The starting design is a 64-residue minibinder set against the L,D-transpeptidase catalytic domain of a protein from Candidatus Peregrinibacteria. Its first helix, a long loop and the following strand make most of the contact. Every structure here is modeled, so read each effect on binding as a prediction, not a measurement.

Target sequence: MVLLSSAVFSLVLGMANPLTLVTSVPVQTWAPEVGDSFFVDTKANMGYLVHTDGVYTEFPVVTGKKAFVHYIGRGYRAETPSRNWVAKSLHFKGDRMTFGAANPKEYKDIDGAFLRLYVDGVENSPYGIHPTRNSARMFAETDRYESMGCVIVSDAMMRVILQTWRLNGEQLTVVTRHGFESKEIAKL

Starting binder: MLRRVYVDDLSDEQLDQIFEHLARLAREDGFPFDRGQFVFKDEDGRPYIEVPADDPEIDAILAQ

Predicted complex (target, then binder):
Amino acid sequence: MVLLSSAVFSLVLGMANPLTLVTSVPVQTWAPEVGDSFFVDTKANMGYLVHTDGVYTEFPVVTGKKAFVHYIGRGYRAETPSRNWVAKSLHFKGDRMTFGAANPKEYKDIDGAFLRLYVDGVENSPYGIHPTRNSARMFAETDRYESMGCVIVSDAMMRVILQTWRLNGEQLTVVTRHGFESKEIAKL
Amino acid sequence: MLRRVYVDDLSDEQLDQIFEHLARLAREDGFPFDRGQFVFKDEDGRPYIEVPADDPEIDAILAQ
Repeated sequence: MVLLSSAVFSLVLGMANPLTLVTSVPVQTWAPEVGDSFFVDTKANMGYLVHTDGVYTEFPVVTGKKAFVHYIGRGYRAETPSRNWVAKSLHFKGDRMTFGAANPKEYKDIDGAFLRLYVDGVENSPYGIHPTRNSARMFAETDRYESMGCVIVSDAMMRVILQTWRLNGEQLTVVTRHGFESKEIAKL
Repeated sequence: MLRRVYVDDLSDEQLDQIFEHLARLAREDGFPFDRGQFVFKDEDGRPYIEVPADDPEIDAILAQ
């Protein structure tokens, strides 16, 4: 009995097993819940939405190119970093900041949406979660390392992710790892 | 390598010209333009763009 209490305390402290996957359900049956988290495995290029009880759904994602790139005045490895994030701000295609006065007059519910990732919830980053219009081609690629660092998701999953983000008070816990074994950052 | 340009300091035409230029740079680099990677908000919620720091075309646009 005391050992059970210690195990619970260790899980809370460690976040050492932040991804506890118990039961897979089809993505078509998934309904967002308060406390849900988003996990991205950049080795398999799979995304996971996970309830606090470990019920989860999985779907393919596109992540950053496994290459050093020169891209608009900067050189960097385009691989999506392995980090703990909080998604905290949302931008849309129709936003002046994104499109200016010459932009199309209208955007659709997720068209041009960009959900920005913050390192540990505080440090600004160039990375986000977003759909793209040519996603079918990107998702057909064998390994799906096709972005400049962002996590690209299907339109359907972007709607689910935005609903999850809204349900959590316009925040979403996001964890990226290159395989779950390598994600032991939280077990420090 | 990048510098911050606040959106509120720009006319609509300057903003369009900057994004058109960034898209051209992406094409020259051989990649699609992911606009969202260059658009930010500061801690006060003010929007800004990160652009190449030493770019004569950007300088010319900002001088309009």

The binder's loop from F31 to F38 lies along target Y71 and I72 and reaches H130, M148 and C150. Binder L25 and A26 rest on I72 from the helix, while G36 and V39 use their backbones to hydrogen-bond with target R116. This design is the current lead until a variant outperforms it.

The first step examines F31Y/R35E. Predicted binding to the target is greatly diminished. Loop residue F31 sits against target K65, V69, Y71 and M148, and R35 lies on target F99. Tyrosine adds a hydroxyl to that ring and glutamate reverses the charge at 35. The variant has no reliable placement on the target, so either could be responsible.

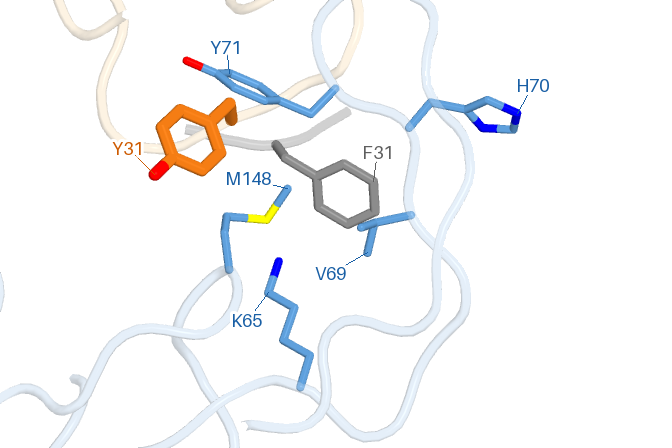
F31Y beside target K65, V69, Y71 and M148, with the old side chain gray, the new one orange and target residues blue. Here and below, any dashes link polar atoms that lie close in one sampled model; the text counts only contacts that most of the models share.

Once L2A/S11G is made, the modeled interaction is badly undermined. L2, on the binder's first strand, only grazes target I72 and R74, and loop residue S11 has no lasting contact. Such faint contacts do not explain the loss, though a smaller side chain and a flexible glycine might loosen the binder's fold.

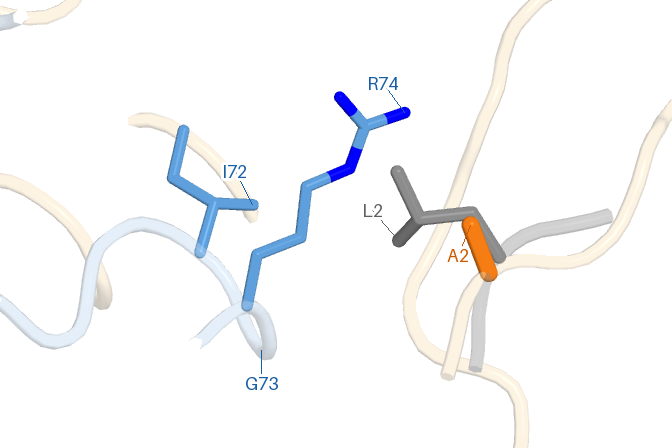
L2A near target I72, G73 and R74.

The D16L/K41I variant is predicted to bind far less tightly than the current lead. Helix residue D16 rests on target A102, while K41, on the second strand, lies against target H91 and bonds through its backbone to N124. Both replacements trade charge for hydrocarbon, which may suit these sites poorly, and no convincing complex emerges.

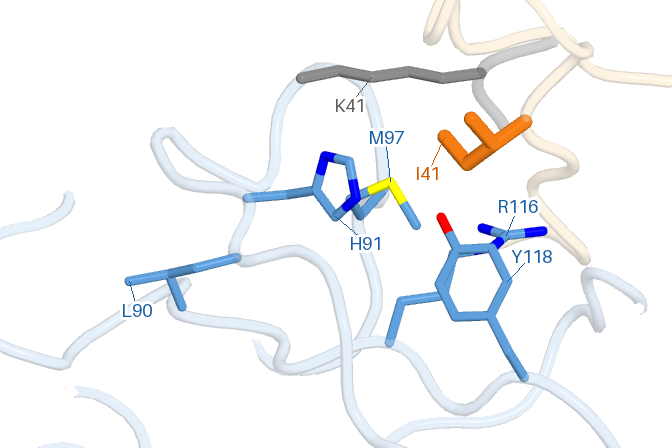
K41I with target L90, H91, M97 and R116.

What F40I/Y48W produces is much weaker computed binding. The ring of F40 covers target R116, N124, S125 and P126, whereas Y48, on the third strand, just brushes N124. Isoleucine lacks the flat face that suits arginine and proline, and tryptophan needs extra room. Either might explain why the binder's position becomes uncertain.

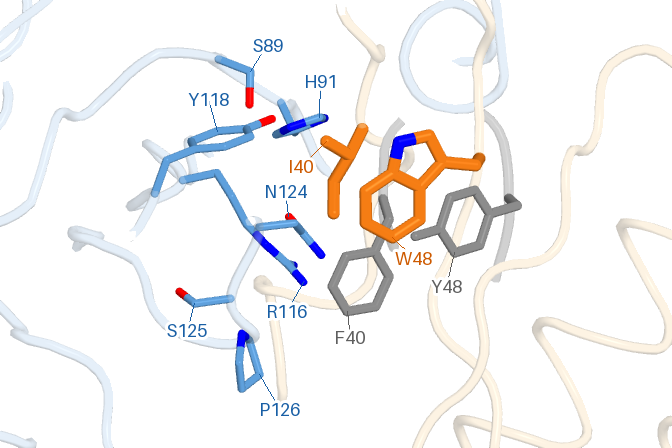
F40I/Y48W near target H91, R116, N124, S125 and P126.

Next comes L2I/Y48D, and expected binding is sharply diminished. Both original residues are marginal to the interface, L2 near target I72 and R74 and Y48 near N124. Aspartate is generally a poor strand former, so the trouble could lie within the binder, but the contacts offer no answer.

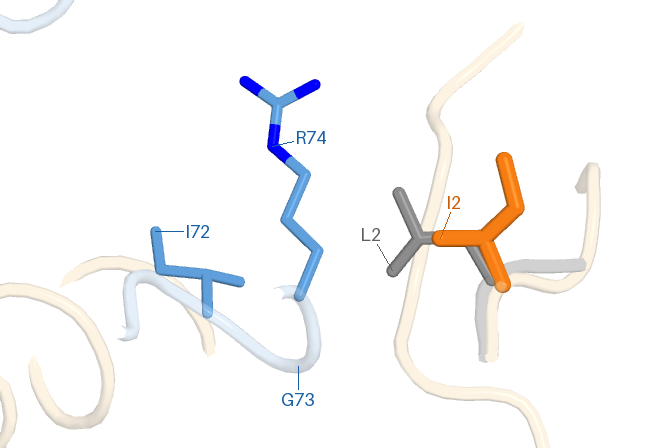
L2I laid onto the earlier design's pose, beside target I72, G73 and R74.

With S11D/D34E in place, the predicted interaction is severely weakened. S11 makes no steady contact, but loop residue D34 hydrogen-bonds to target H130 and, through its backbone, to Y71. Glutamate keeps the charge while extending it by one carbon, perhaps overshooting H130. With no dependable model of the complex, that remains a guess.

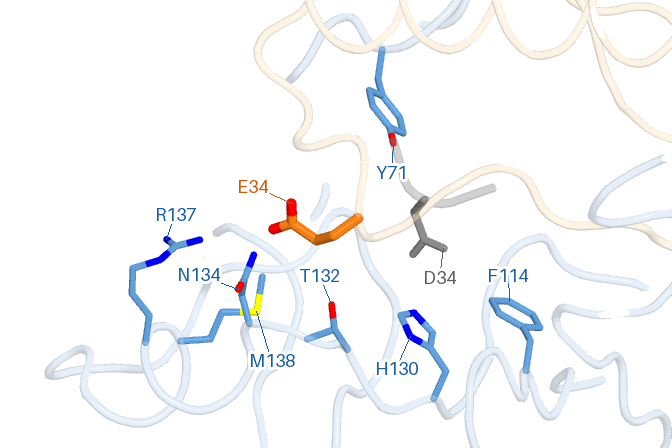
D34E laid onto the earlier design's pose, near target Y71, F114 and H130.

The L15Y/F38Y complex is modeled as much looser than the current lead's. Helix residue L15 touches target G100, and loop residue F38 nestles against Y71 and I72. One tyrosine adds bulk and the other brings a hydroxyl to a largely nonpolar contact. The variant finds no clear position, and neither can be singled out.

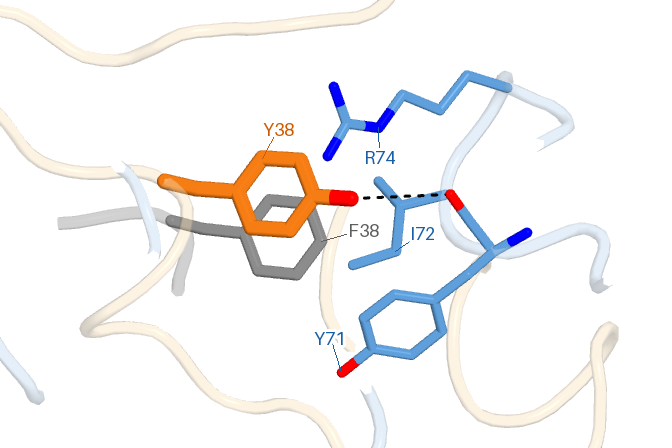
F38Y next to target Y71, I72 and R74.

F31Q/Q37Y gives far weaker predicted binding. Loop residue Q37 fits against target P126, M148 and C150, hydrogen-bonding to R74 and the M148 backbone. A rigid tyrosine would struggle to copy that arrangement, while glutamine at 31 gives up the ring beside target Y71. No trustworthy binding mode remains.

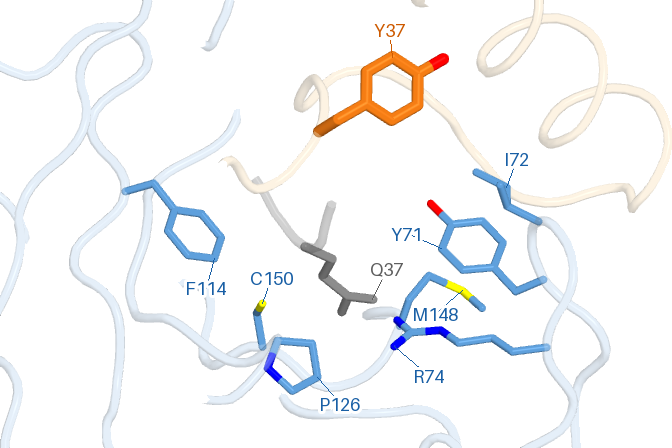
Q37Y laid onto the earlier design's pose, among target R74, P126, M148 and C150.

Here M1Q/K41R is examined, and computed binding falls steeply. The binder's terminal M1 hardly reaches target G73. Arginine preserves the charge of K41 but brings a broader tip to the site beside target H91. The contacts do not account for so large an effect from such mild replacements.

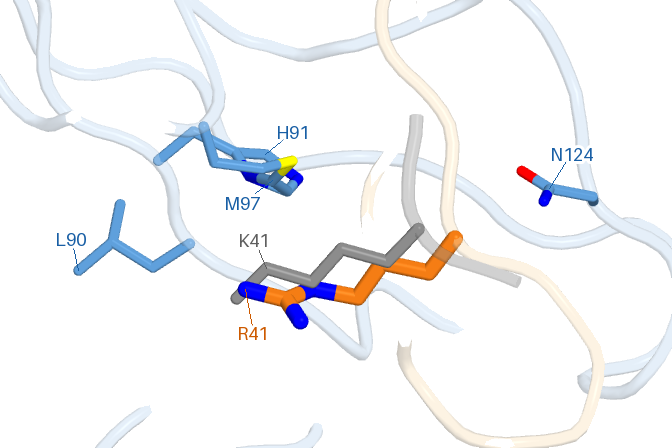
K41R near target L90, H91, M97 and N124.

Once R35Q/Q37E is made, the interaction is predicted to suffer heavily, and the binder has no settled placement. Glutamine shortens the side chain lying on target F99 and removes its charge. Glutamate has the shape of Q37 but cannot donate a hydrogen bond, which may matter next to the target's M148 backbone.

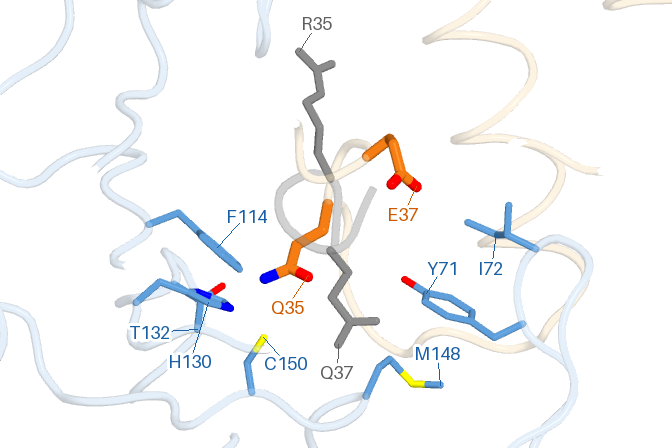
R35Q/Q37E laid onto the earlier design's pose, with target Y71, H130, M148 and C150.

The V7K/F31H variant is predicted to bind more tightly than the current lead. Loop residue V7 only skims target R96 and M97, whereas the longer K7 lies on F99. H31 keeps a ring against target V69, Y71 and M148 and turns the contact with K65 into a hydrogen bond. Either gain could outweigh the loss of K41's backbone bond to target N124. Both replacements carry forward in the new lead.

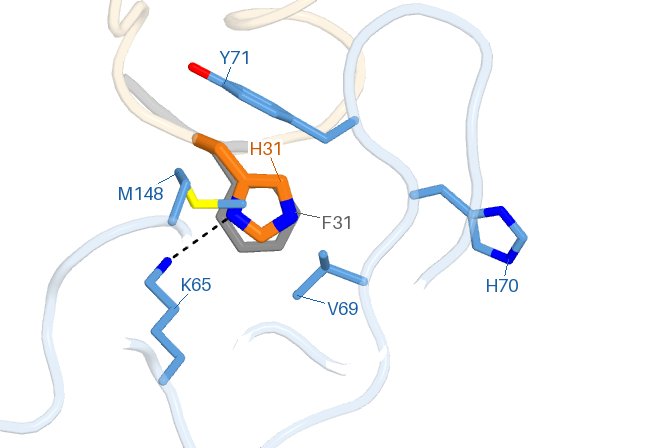
F31H with target K65, V69, H70, Y71 and M148.

What Q37M/K41P produces is much weaker modeled binding, with no credible complex. Methionine cannot reproduce Q37's side-chain hydrogen bonding near target R74 and M148. Proline removes the long side chain resting on target H91 and also tends to disrupt strands.

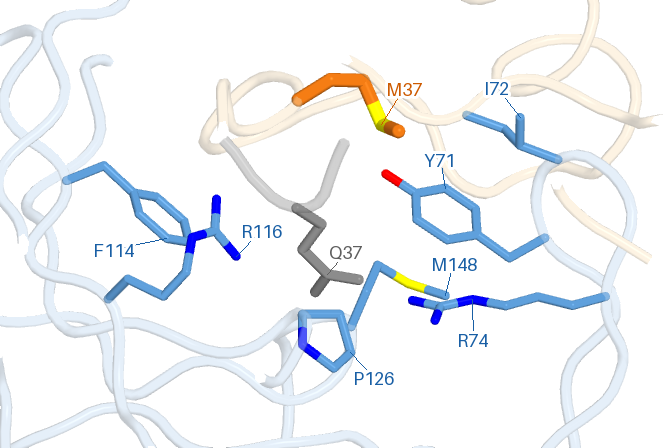
Q37M laid onto the earlier design's pose, near target R74, P126 and M148.

The next step is V39S/P47H, which greatly diminishes predicted binding. S39 retains valine's backbone hydrogen bond to target R116. On the third strand, P47 rests against target F99, but H47 merely brushes M97. That lost packing may contribute, as may serine's weaker preference for strands.

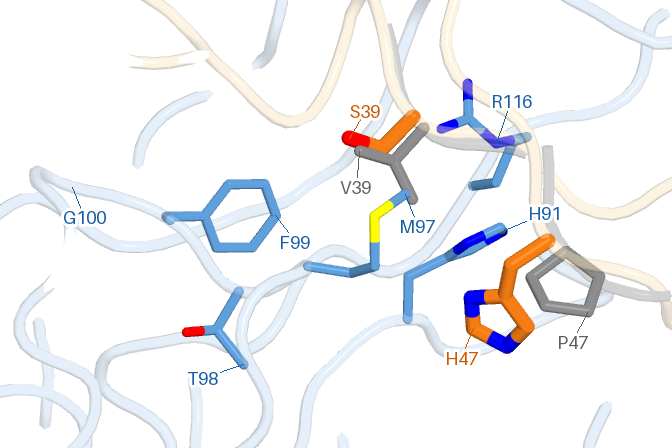
V39S/P47H beside target M97, F99 and R116.

After L22I/F40Y, the computed interaction is deeply undermined. Helix residue L22 leans on target I72, and isoleucine branches closer to the backbone, a less comfortable shape in a helix. Tyrosine keeps F40's ring but adds a hydroxyl near target R116, N124 and P126. Without a firm placement, the two effects cannot be separated.

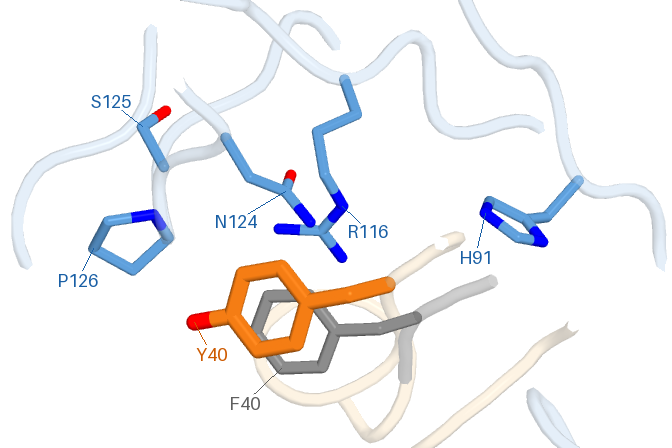
F40Y with target R116, N124, S125 and P126.

The D29E/G36E variant is expected to bind far less tightly than the current lead. Helix residue D29 touches target H70 and Y71 and hydrogen-bonds to the I72 backbone, and glutamate lengthens its reach. G36 brings the loop's backbone up to target R116, where any side chain might crowd the fit. The resulting complex is too uncertain to read.

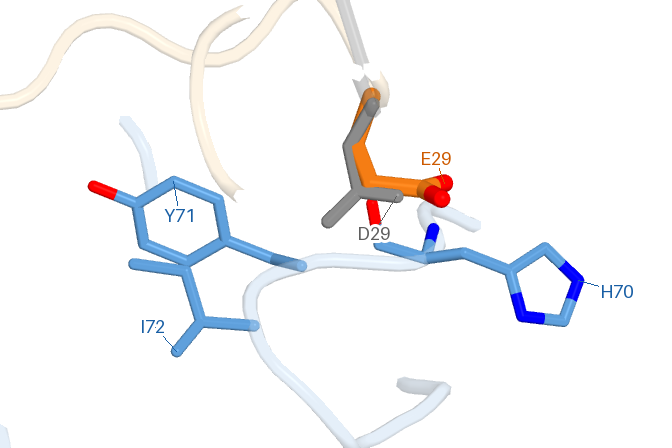
D29E laid onto the earlier design's pose, next to target H70, Y71 and I72.

L2M/D29E yields tighter predicted binding. Where leucine only grazed the target, flexible M2 settles on G73 and R74. E29 leaves target H70 but keeps the Y71 contact and the bond to the I72 backbone. Nearby, H31 gains a hydrogen bond to the H70 backbone and P32 meets target M138 and M148, although Q37 loses a side-chain bond to R74. The pair carries forward with the credit shared, and since E29 is tolerated here, G36E looks the likelier problem in the previous step.

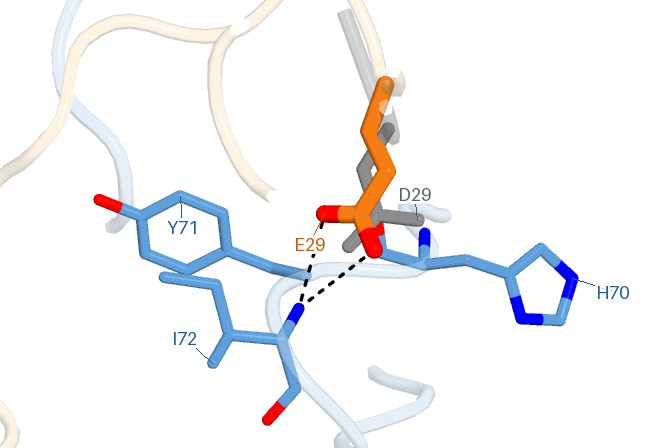
D29E beside target H70, Y71 and I72.

Here D34Q/G36E is examined. Modeled binding is drastically diminished, leaving no well-defined complex. D34 both touches and hydrogen-bonds to target H130, and glutamine is longer and uncharged. G36E again puts a side chain where the backbone meets target R116, which strengthens the suspicion against it without isolating it.

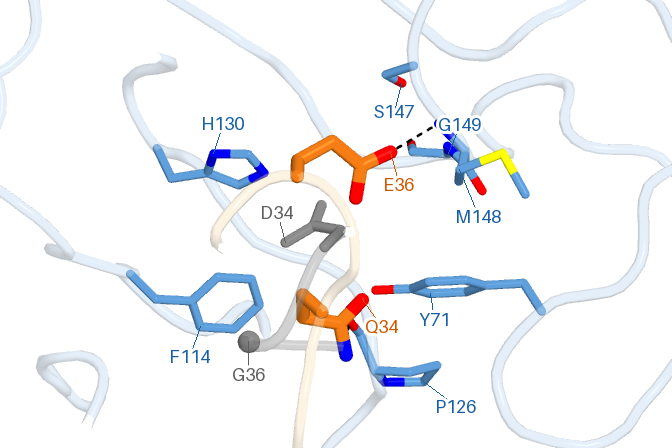
D34Q/G36E near target Y71, F114, H130 and M148.

Once Q37M/P47H is made, the predicted interaction is strongly undermined and the binder's placement is unclear. In the current lead, P47 scarcely reaches target M97, while Q37 sits among P126, Y127, M148 and C150 and bonds to the M148 backbone. Losing that amide is a plausible cause, but P47H has also appeared in another poor variant.

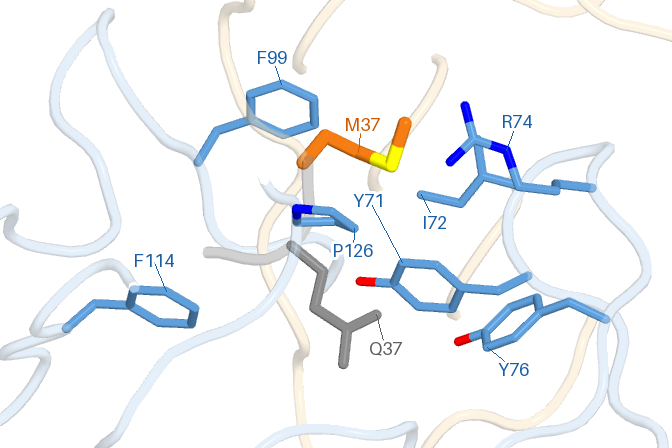
Q37M laid onto the earlier design's pose, with target R74, F114 and P126.

The best design overall is L2M/V7K/D29E/F31H, predicted to bind far better than the start and with a confidently modeled interface.

Final binder: MMRRVYKDDLSDEQLDQIFEHLARLAREEGHPFDRGQFVFKDEDGRPYIEVPADDPEIDAILAQ

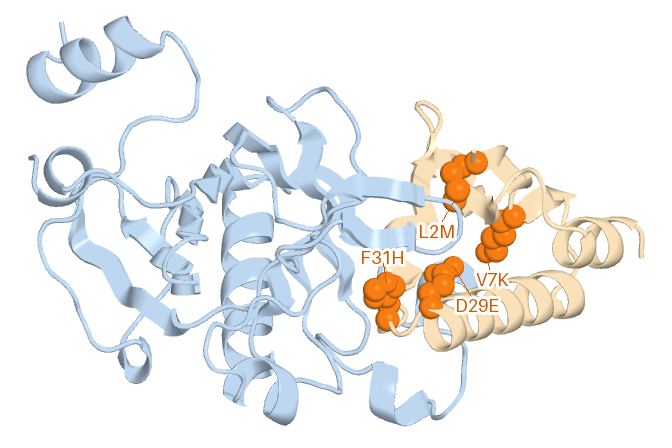
The whole final complex, with the target pale blue, the binder pale orange and side chains that differ from the start as orange spheres.

The predictions favor a binder that surrounds target Y71 and I72 with nonpolar side chains, here L22, L25, A26, F33 and F38, and fastens its loop with hydrogen bonds. At binder position 31 they favor a small polar ring that can both pack and bond to target K65. An acid at 29 meets the I72 backbone, and methionine at 2 reaches G73 and R74. Lysine at 7 accompanies an improvement, but its F99 contact does not persist in the final model.

The rest of the loop and the adjoining strand appear best left alone: a short acid at 34 for target H130, arginine at 35 over F99, glycine at 36 by R116, an amide at 37 for the M148 backbone, phenylalanine at 40 on R116 and P126, and lysine at 41 against H91. The models argue for avoiding a side chain at 36, the loss of the amide at 37, and even conservative swaps at 34, 38, 40 and 41. Because every replacement came with a partner, these preferences are inferences from pairs.